Computed effects of side-chain swaps in a nanobody facing an aromatic helical site on a response regulator

The site considered here is a difficult one for a binder because most of it is greasy and aromatic. Phenylalanine, tryptophan and leucine side chains dominate a largely helical surface, and they reward close, nonpolar contact. Set among them are basic side chains that call for negative charge, and stretches of backbone that can be reached only by hydrogen bonding. A binder must cover the aromatic part without burying polar groups that have no partner, and still supply acid where the positive charge lies.

The target is a response regulator from Leptospiraceae, a member of the family of proteins that carry out the output step of bacterial two-component signalling. The binder is a nanobody of 122 residues. All structures and all binding effects described below were computed by a prediction model, and none was measured in a laboratory.

Target sequence: MKKVLIVDDNDRYANNLKSYFDQKKISSDRAYDAKQGLEYFSKNNDYDMIVSDVTMETQTSGLWMMRKIYKSGYKGLMVIASTGFDVWGVMPFSSYFLTWFCGLHWMIPKVPLKQGMVEWVPTILSKGKSNPF
Starting nanobody sequence: QVQLQESGGGLVQAGGSLRLSCAASGNTFSANTVGWYRQAPGKERELVAGIAPDGDLKYADSVKGRFTISRDNAKNTVYLQMNSLKPEDTAVYYCAVLNLANTDLSGGGFYWGQGTQVTVSS

This is the structural model for those sequences.
């Protein structure tokens, strides 16, 4: 993995993600909202991973950005940073919607991320894996 | 919060038709991905059909050509038209909504209705 696009309007989450990828010798660009995320993607089609917040300009702008990128034929890893997963009974079913809607491979829980810890929660597309590396 | 109410289930002979309805309160469907899941006895719950806010559609292979999902945003209601029903379609059918933007929700903003029984006799 060589290059990641980080899309988040919150400096704390974005800086923690950047530090995490820097420690792994992975280059990252940062967009502050979905519009800028689409601009970076349109100009730089070499991202191996896109990590996005869901809520930025609007409550769902990150979701719609990821959908546009997914429908464009992007084959890299789609990741959201979100509040934690409910692991009891909900995760497999939300995987159907998330994989269909935006090709989501991973989720990063925001509570640990706020403290600088990146945890990788797989969707059905990454079932059986502990991280994307 | 979203509250979901399914209706339209029942007993029908093979080859027959039913139309399920899912009415939402509290939020609109227009901004969310909405779908129908089903769970047959002894089986896992599976996605049957889905409709995205942009009109994109998803069907399970087992129901393609027989089932049609549609949305009436003015009534805040989603429908599942089920034609050419088979005994294998017997299940509890659940309406479901995925809303990723609600901060009151852990695990991706997923909501279920109560379910409606569909029974297809041979």
């Amino acid at each position: 993995m060589k290059k990641v696009l980080i899309v988040d309007d919150n400096d704390r989450y974005a800086n923690n993600l950047k530090s995490y990828f820097d420690q792994k010798k992975i280059s990252s660009d940062r967009a502050y909202d979905a519009k800028q995320g689409l601009e970076y993607f349109s100009k730089n089609n070499d991202y191996d991973m896109i990590v996005s917040d869901v809520t930025m300009e609007t409550q769902t702008s990150g979701l719609w950005m990821m959908r546009k990128i997914y429908k464009s034929g992007y084959k890299g890893l789609m990741v959201i940073a979100s509040t934690g997963f409910d692991v009891w009974g909900v995760m497999p079913f939300s995987s159907y919607f998330l994989t269909w809607f935006c090709g989501l491979h991973w989720m990063i829980p925001k509570v640990p991320l706020k403290q600088g810890m990146v945890e990788w929660v797989p969707t059905i597309l990454s079932k059986g894996k502990s991280n994307p590396f | 919060q979203v509250q979901l109410q399914e209706s339209g289930g029942g007993l029908v002979q093979a080859g027959g038709s039913l139309r399920l309805s899912c009415a939402a309160s509290g939020n609109t469907f227009s901004a969310n991905t909405v779908g129908w899941y089903r769970q047959a006895p002894g089986k896992e719950r599976e996605l049957v059909a889905g409709i995205a806010p942009d009109g994109d559609l998803k069907y399970a292979d087992s129901v393609k050509g027989r089932f049609t999902i549609s949305r009436d945003n003015a009534k805040n209601t989603v429908y599942l038209q089920m034609n050419s029903l088979k005994p294998e379609d017997t299940a509890v059918y659940y309406c479901a909504v995925l809303n990723l933007a609600n901060t009151d929700l852990s695990g991706g903003g997923f909501y279920w209705g109560q379910g409606t029984q569909v029974t297809v006799s041979s």

Residues are numbered sequentially along each chain, so the nanobody numbers do not follow an antibody numbering scheme. In the starting model, binder T33 in CDR1 lay against target F97 and W100. In CDR2, binder A52 and K58 contacted target W100, binder P53 met target W64, and binder D54 and D56 formed salt bridges with target R67. In CDR3, binder A96, L98 and F110 covered target F97 and its neighbors, while binder L100 reached target V54 and L63. Framework residues Y37, R45, L47 and W112 of the binder bordered target F93, Y96 and F97. Each variant below was compared with the parent, meaning the best design up to that point.

The variant with G107S was predicted to underperform the parent. G107 sits in CDR3, where it made only slight contact with target G84. The model did not settle on a reliable placement for S107, so its contacts could not be read. One inference is that a small polar side chain gained nothing here to repay the change. The starting design remained the parent.

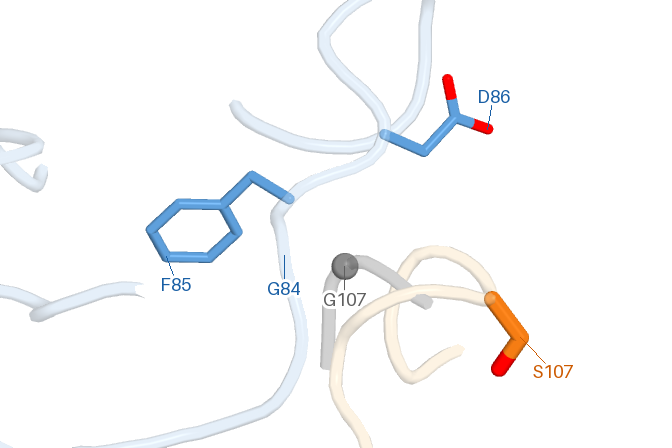
G107S in CDR3, laid onto the earlier design's pose, with the old side chain in gray, the new one in orange and target residues G84, F85 and D86 in blue. The close-ups each come from a single predicted structure, whose polar contacts are dashed; some don't hold up in repeat predictions, and the text doesn't count them.

With the parent as the point of comparison, the predicted binding outcome for D56L together with L98I was a loss. In the parent, the CDR2 residue D56 formed a salt bridge with target R67, and the CDR3 residue L98 lay against target F97 and L98. Neither new side chain was placed with confidence. Leucine has no charge to offer an arginine, which probably contributed, but the two swaps were made together and their effects cannot be separated. The parent was unchanged.

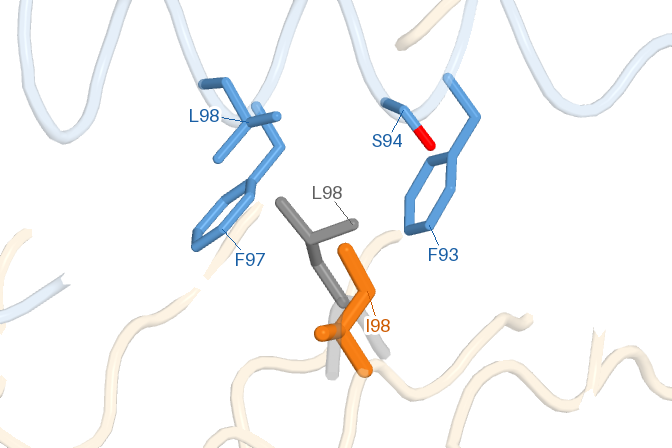
L98I in CDR3, shown with target residues F93, S94, F97 and L98.

Given G107N, the model expected diminished binding. This swap placed a larger polar side chain, an amide, at the CDR3 position where glycine had only grazed target G84. No trustworthy pose was available for N107, so the contacts do not explain the result. As with serine, a polar group with no evident partner is a plausible reason. The starting design was kept.

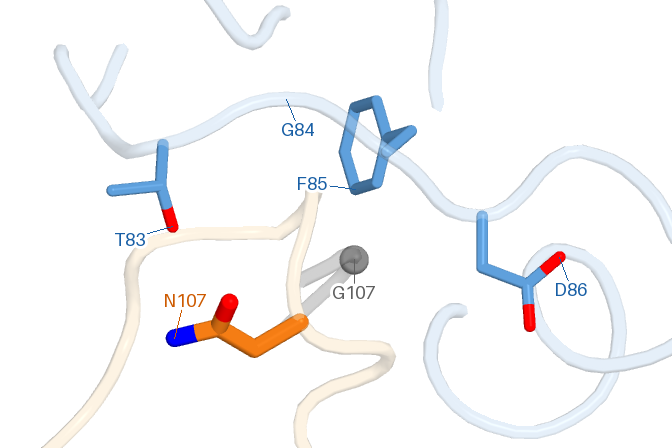
G107N in CDR3, laid onto the earlier design's pose, with target residues T83, G84, F85 and D86.

The variant carrying D56L and L57A was evaluated and was predicted to bind more weakly than the parent. Both positions are in CDR2. D56 had its salt bridge with target R67, whereas L57 made only a glancing contact with target W100. Neither replacement could be placed reliably. Loss of the negative charge beside R67 is the likelier contributor, since L57 had little contact to lose, but this remains an inference from a paired change. The parent stayed as it was.

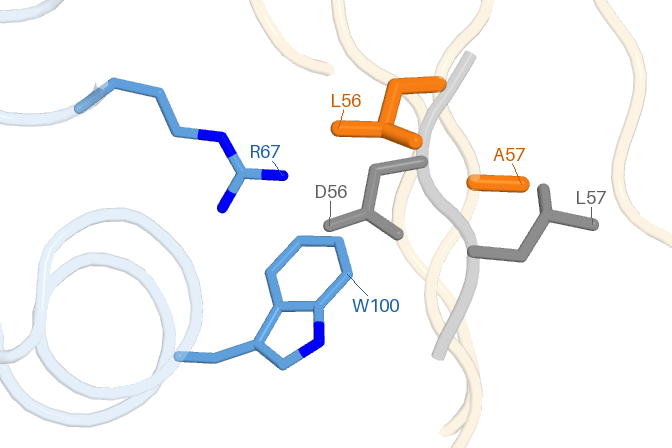
D56L and L57A in CDR2, shown with target residues R67 and W100.

G50S was predicted to weaken affinity for the target. G50, in CDR2, came only lightly into contact with target W100. The swap added a small polar side chain beside that large aromatic ring, and the model gave no dependable position for it. Crowding, or a hydroxyl facing a nonpolar surface, could account for the loss, though the contacts cannot show which. The starting design was still the parent.

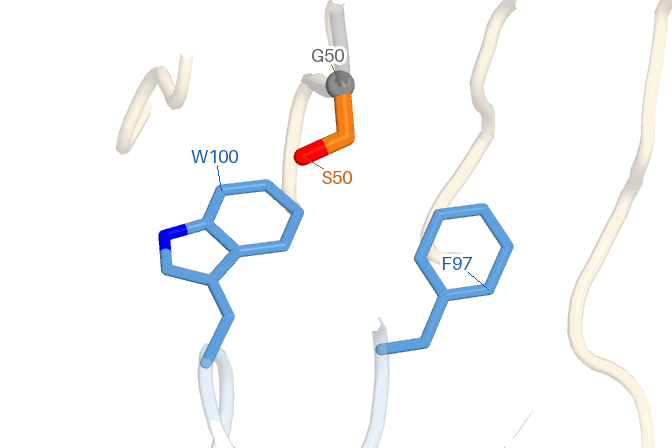
G50S in CDR2, laid onto the earlier design's pose, with target residues F97 and W100.

The variant with K58Y was predicted to outbind the parent. K58, in CDR2, already lay against target W100, and Y58 contacted the same residue. What changed was the character of the contact: an aromatic ring replaced a flexible, charged chain. Aromatic side chains generally suit a tryptophan surface, which probably explains the gain. Elsewhere, binder L100 lost its contact with target L63, a cost that evidently did not outweigh the benefit in the model. K58Y was carried forward, and this design became the parent.

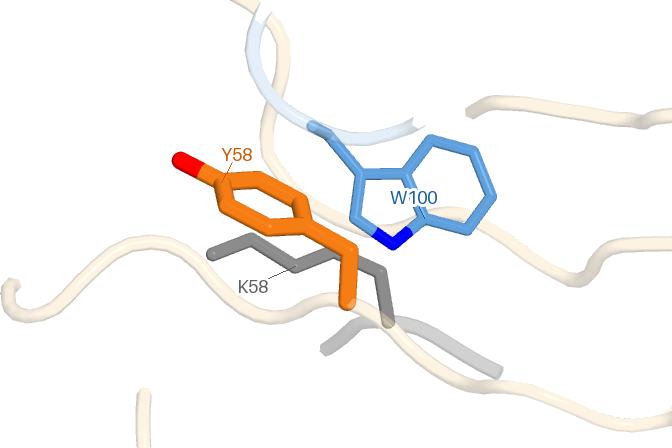
K58Y in CDR2, shown with target residue W100.

With the new parent as the point of comparison, the predicted outcome for A101H together with T103Q was a loss. Both residues are in CDR3. In the parent, A101 made minor contact with target Q59 and T60, while the side chain of T103 hydrogen-bonded to the backbone of Q59 and also lay against T60. In the variant, the backbone of H101 gained a hydrogen bond to Q59, but Q103 kept only faint contact with target T55 and Q59. The new hydrogen bond may not have made up for what T103 had supplied, although the paired swaps leave this uncertain. The parent was retained.

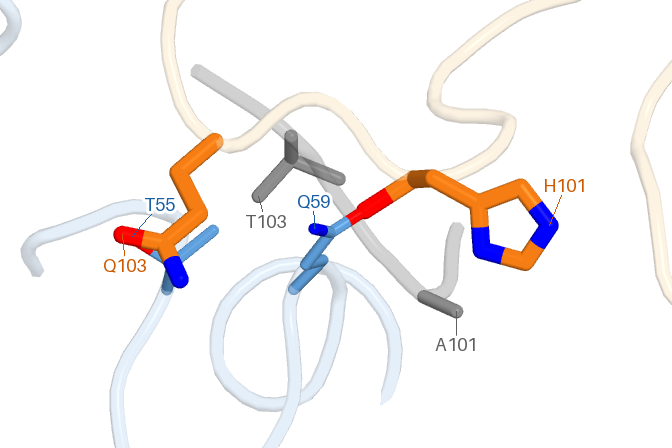
T103Q and A101H in CDR3, with the old binder laid onto the new pose, shown with target residues T55 and Q59.

Given D54Y, L57F and L100G together, the model expected greatly diminished binding. D54, in CDR2, formed a salt bridge with target R67, and L57 brushed target W100. In CDR3, the backbone of L100 hydrogen-bonded to target T60 while its side chain rested against target W64. None of the three new residues was given a reliable position. The variant gave up both an acidic group near an arginine and a nonpolar side chain near a tryptophan, and either loss could be serious, but the triple change does not divide the blame. The parent was unchanged.

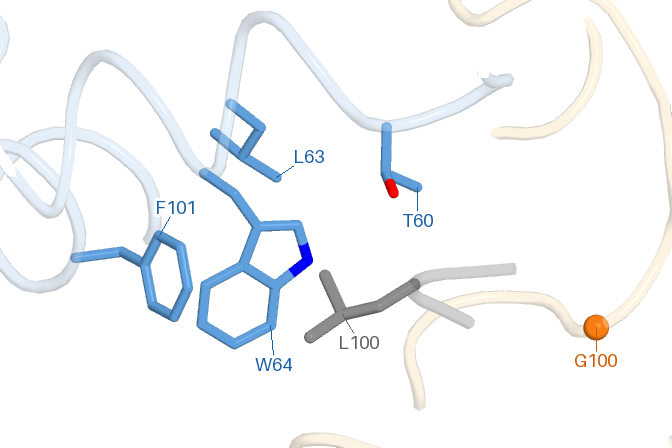
L100G in CDR3, laid onto the earlier design's pose, with target residues T60, L63, W64 and F101.

The variant with Y58Q and F110Y was evaluated and was predicted to bind more weakly than the parent. Y58 in CDR2 had its aromatic contact with target W100, and F110 in CDR3 lay against target S94. The model could not place Q58 or Y110 with confidence. Replacing an aromatic ring with a polar amide at position 58 is a reasonable suspect, while the share due to F110Y is unknown. The parent with Y58 and F110 was kept.

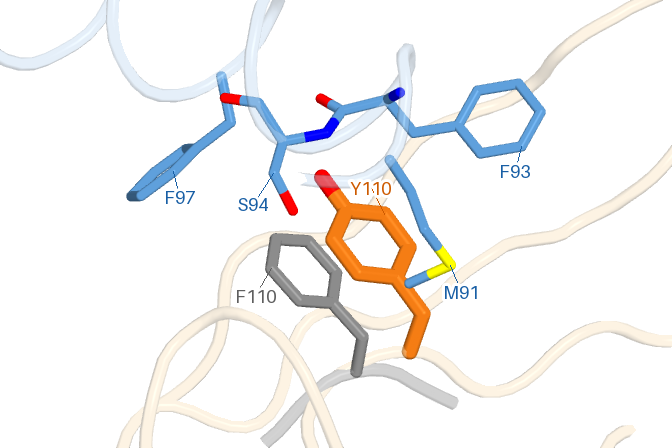
F110Y in CDR3, shown with target residues M91, F93, S94 and F97.

I51L, Y58I and L98Q, made together, were predicted to weaken affinity for the target. In the parent, the CDR2 residue I51 made marginal contact with target W100, Y58 lay firmly against that same tryptophan, and the CDR3 residue L98 covered target F97. No dependable contacts were modelled for any of the replacements. The variant lost an aromatic ring at position 58 and put a polar amide opposite a phenylalanine at position 98. Both changes seem poorly matched to this surface, but neither was isolated. The parent stayed in place.

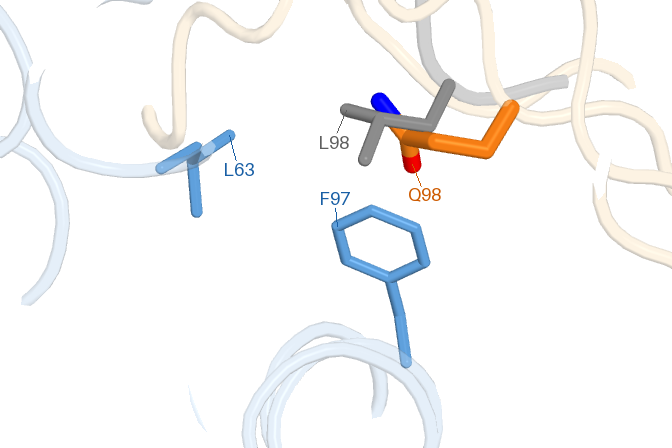
L98Q in CDR3, shown with target residues L63 and F97.

The variant with T33L and N102Q was predicted to outbind the parent by a wide margin. T33, in CDR1, lay against target F97 and W100. L33 kept both contacts and added target F101. In CDR3, N102 had touched target Q59 and T60 lightly, and Q102 retained only a light touch on T60. The larger, fully nonpolar leucine fits an aromatic surface well, so it is the more likely source of the gain, though N102Q was never tested alone. Both swaps were carried forward in the new parent.

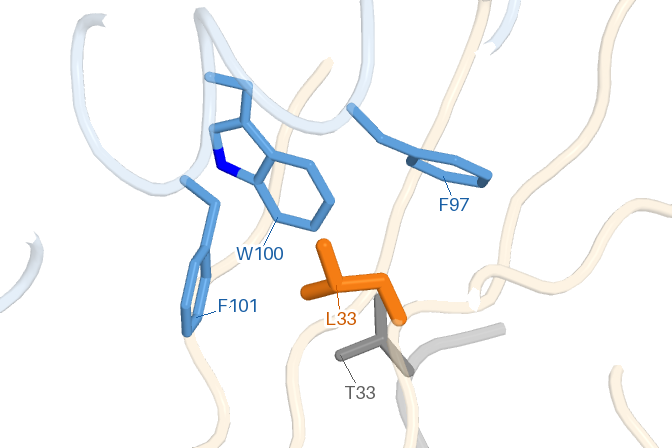
T33L in CDR1, shown with target residues F97, W100 and F101.

With this parent as the point of comparison, the predicted outcome for A52E was a large loss. A52, in CDR2, rested against target W100 and F101. E52 kept the contact with W100 and formed a salt bridge with target R67, but it gave up F101. Other contacts shifted as well: binder P53 lost target W64 and binder L98 lost target L98, while binder L105 gained target V54. A likely reason is that a charged group was forced among aromatic residues, at a cost the added salt bridge did not repay. R67 already had acidic partners in D54 and D56 of the starting interface. The parent kept A52.

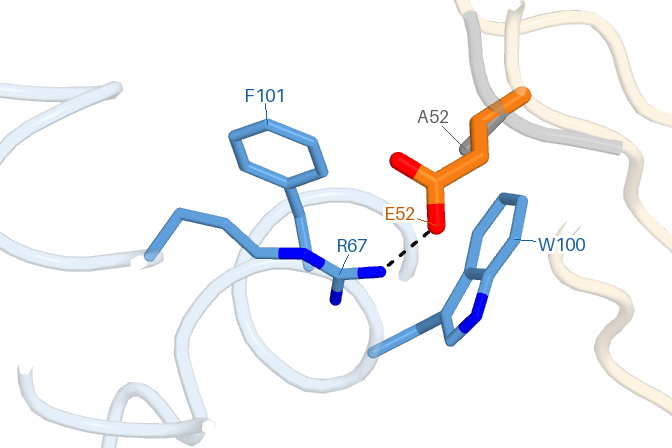
A52E in CDR2, shown with target residues R67, W100 and F101.

Given Y58F, the model expected essentially unaltered binding. The swap removed only the hydroxyl group from the CDR2 tyrosine, and F58 lay against target W100 just as Y58 had. The simplest inference is that the aromatic ring does the work at this position and the hydroxyl adds little. With no advantage predicted, the parent retained Y58.

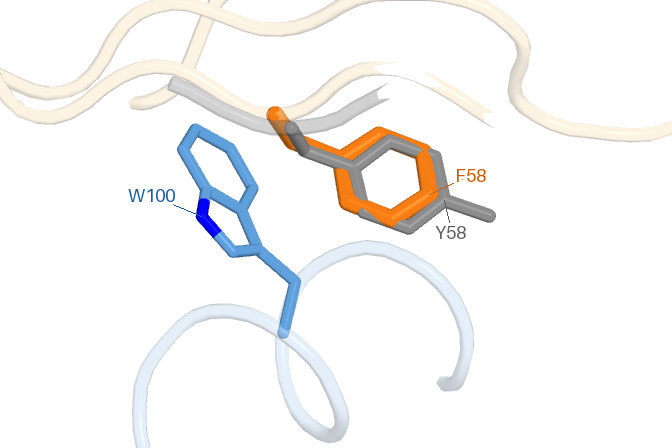
Y58F in CDR2, shown with target residue W100.

The variant with L98A and L100V was evaluated and was predicted to bind more weakly than the parent. Both residues are in CDR3. A98 held on to target F97 but lost target L98. V100 kept target W64 and F101 and gained L63, yet the backbone hydrogen bond from position 100 to target T60 disappeared. Both swaps shortened a nonpolar side chain, and reduced coverage of the greasy surface may explain the result, as may the missing hydrogen bond. The data do not separate the two positions. The parent was unchanged.

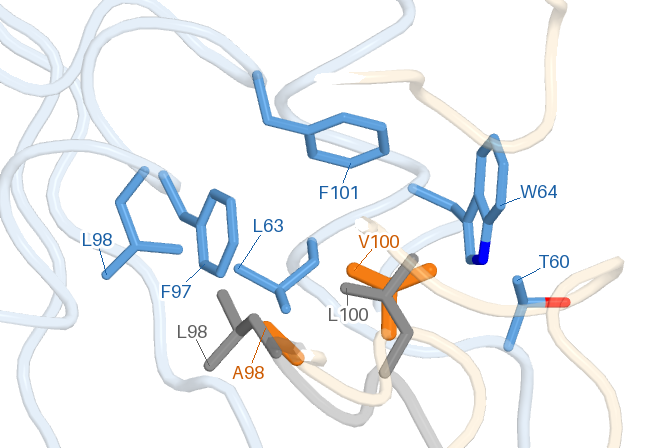
L100V and L98A in CDR3, shown with target residues T60, L63, W64, F97, L98 and F101.

G107P, G108S and F110Q, all in CDR3, were together predicted to improve affinity for the target. Neither glycine had a steady target contact in the parent, while F110 lay against target F93, S94 and F97. P107 now met target V87 and V90, Q110 contacted V90 and F93, and S108 still had no steady contact. Binder A96 and L98 both gained target F93, and the backbone of D104 gained a hydrogen bond to target S82. In exchange, binder Y37 and R45 lost F93, and A52 lost F101. The nonpolar proline against two valines is a plausible contributor, but the three swaps were not tested separately. All three were carried forward.

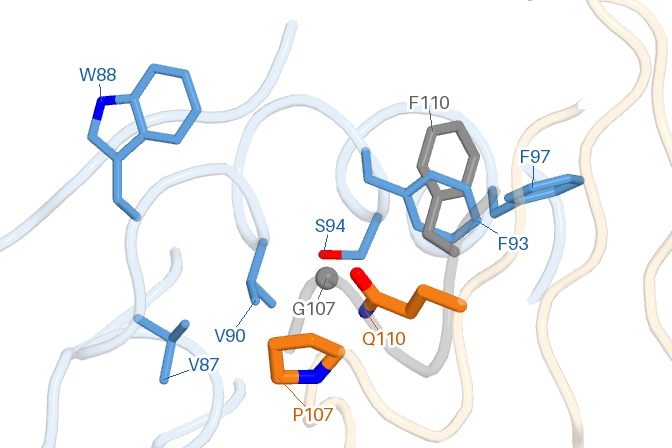
F110Q and G107P in CDR3, shown with target residues V87, W88, V90, F93, S94 and F97.

That last variant was the best design overall. It combined K58Y, T33L, N102Q, G107P, G108S and F110Q, and it was predicted to bind far better than the starting nanobody. The model was only moderately confident in its interface.

Final nanobody sequence: QVQLQESGGGLVQAGGSLRLSCAASGNTFSANLVGWYRQAPGKERELVAGIAPDGDLYYADSVKGRFTISRDNAKNTVYLQMNSLKPEDTAVYYCAVLNLAQTDLSPSGQYWGQGTQVTVSS

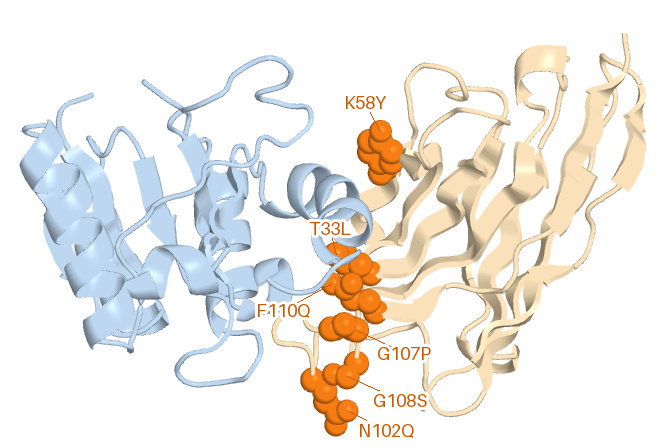
The whole final complex, with the target in pale blue, the binder in pale orange and the side chains that differ from the start as orange spheres.

Taken together, the predictions favor a binder that meets this target with nonpolar and aromatic side chains over the helical surface and reserves its acidic groups for the arginine. Position 58 carries the clearest lesson: an aromatic ring facing target W100 was favored over lysine, tyrosine and phenylalanine were equivalent, and the variants with glutamine or isoleucine there lost, though alongside other swaps. Position 33 appears to want a nonpolar side chain as large as leucine, which reaches target F97, W100 and F101. Position 52 favors a small, uncharged residue such as alanine, since glutamate was strongly disfavored even with a salt bridge to show for it.

Aspartates at positions 54 and 56 are best kept opposite target R67, because every variant that removed one was predicted to lose, although always with a companion swap. Leucines at positions 98 and 100 also look worth keeping. Every variant that altered them did worse, again never in isolation. T103, whose side chain can hydrogen-bond to the target backbone at Q59, deserves similar caution.

The far end of CDR3 is less settled. Serine and asparagine were each disfavored at position 107, whereas proline appeared in a favored combination, which suggests that a nonpolar side chain suits the nearby target valines. At position 110, glutamine was accepted in that same combination, so an aromatic residue does not seem essential there. What the predictions advise against is adding polar or charged groups where the surface is aromatic, adding bulk at G50, and trimming the nonpolar side chains that cover target F97 and W64.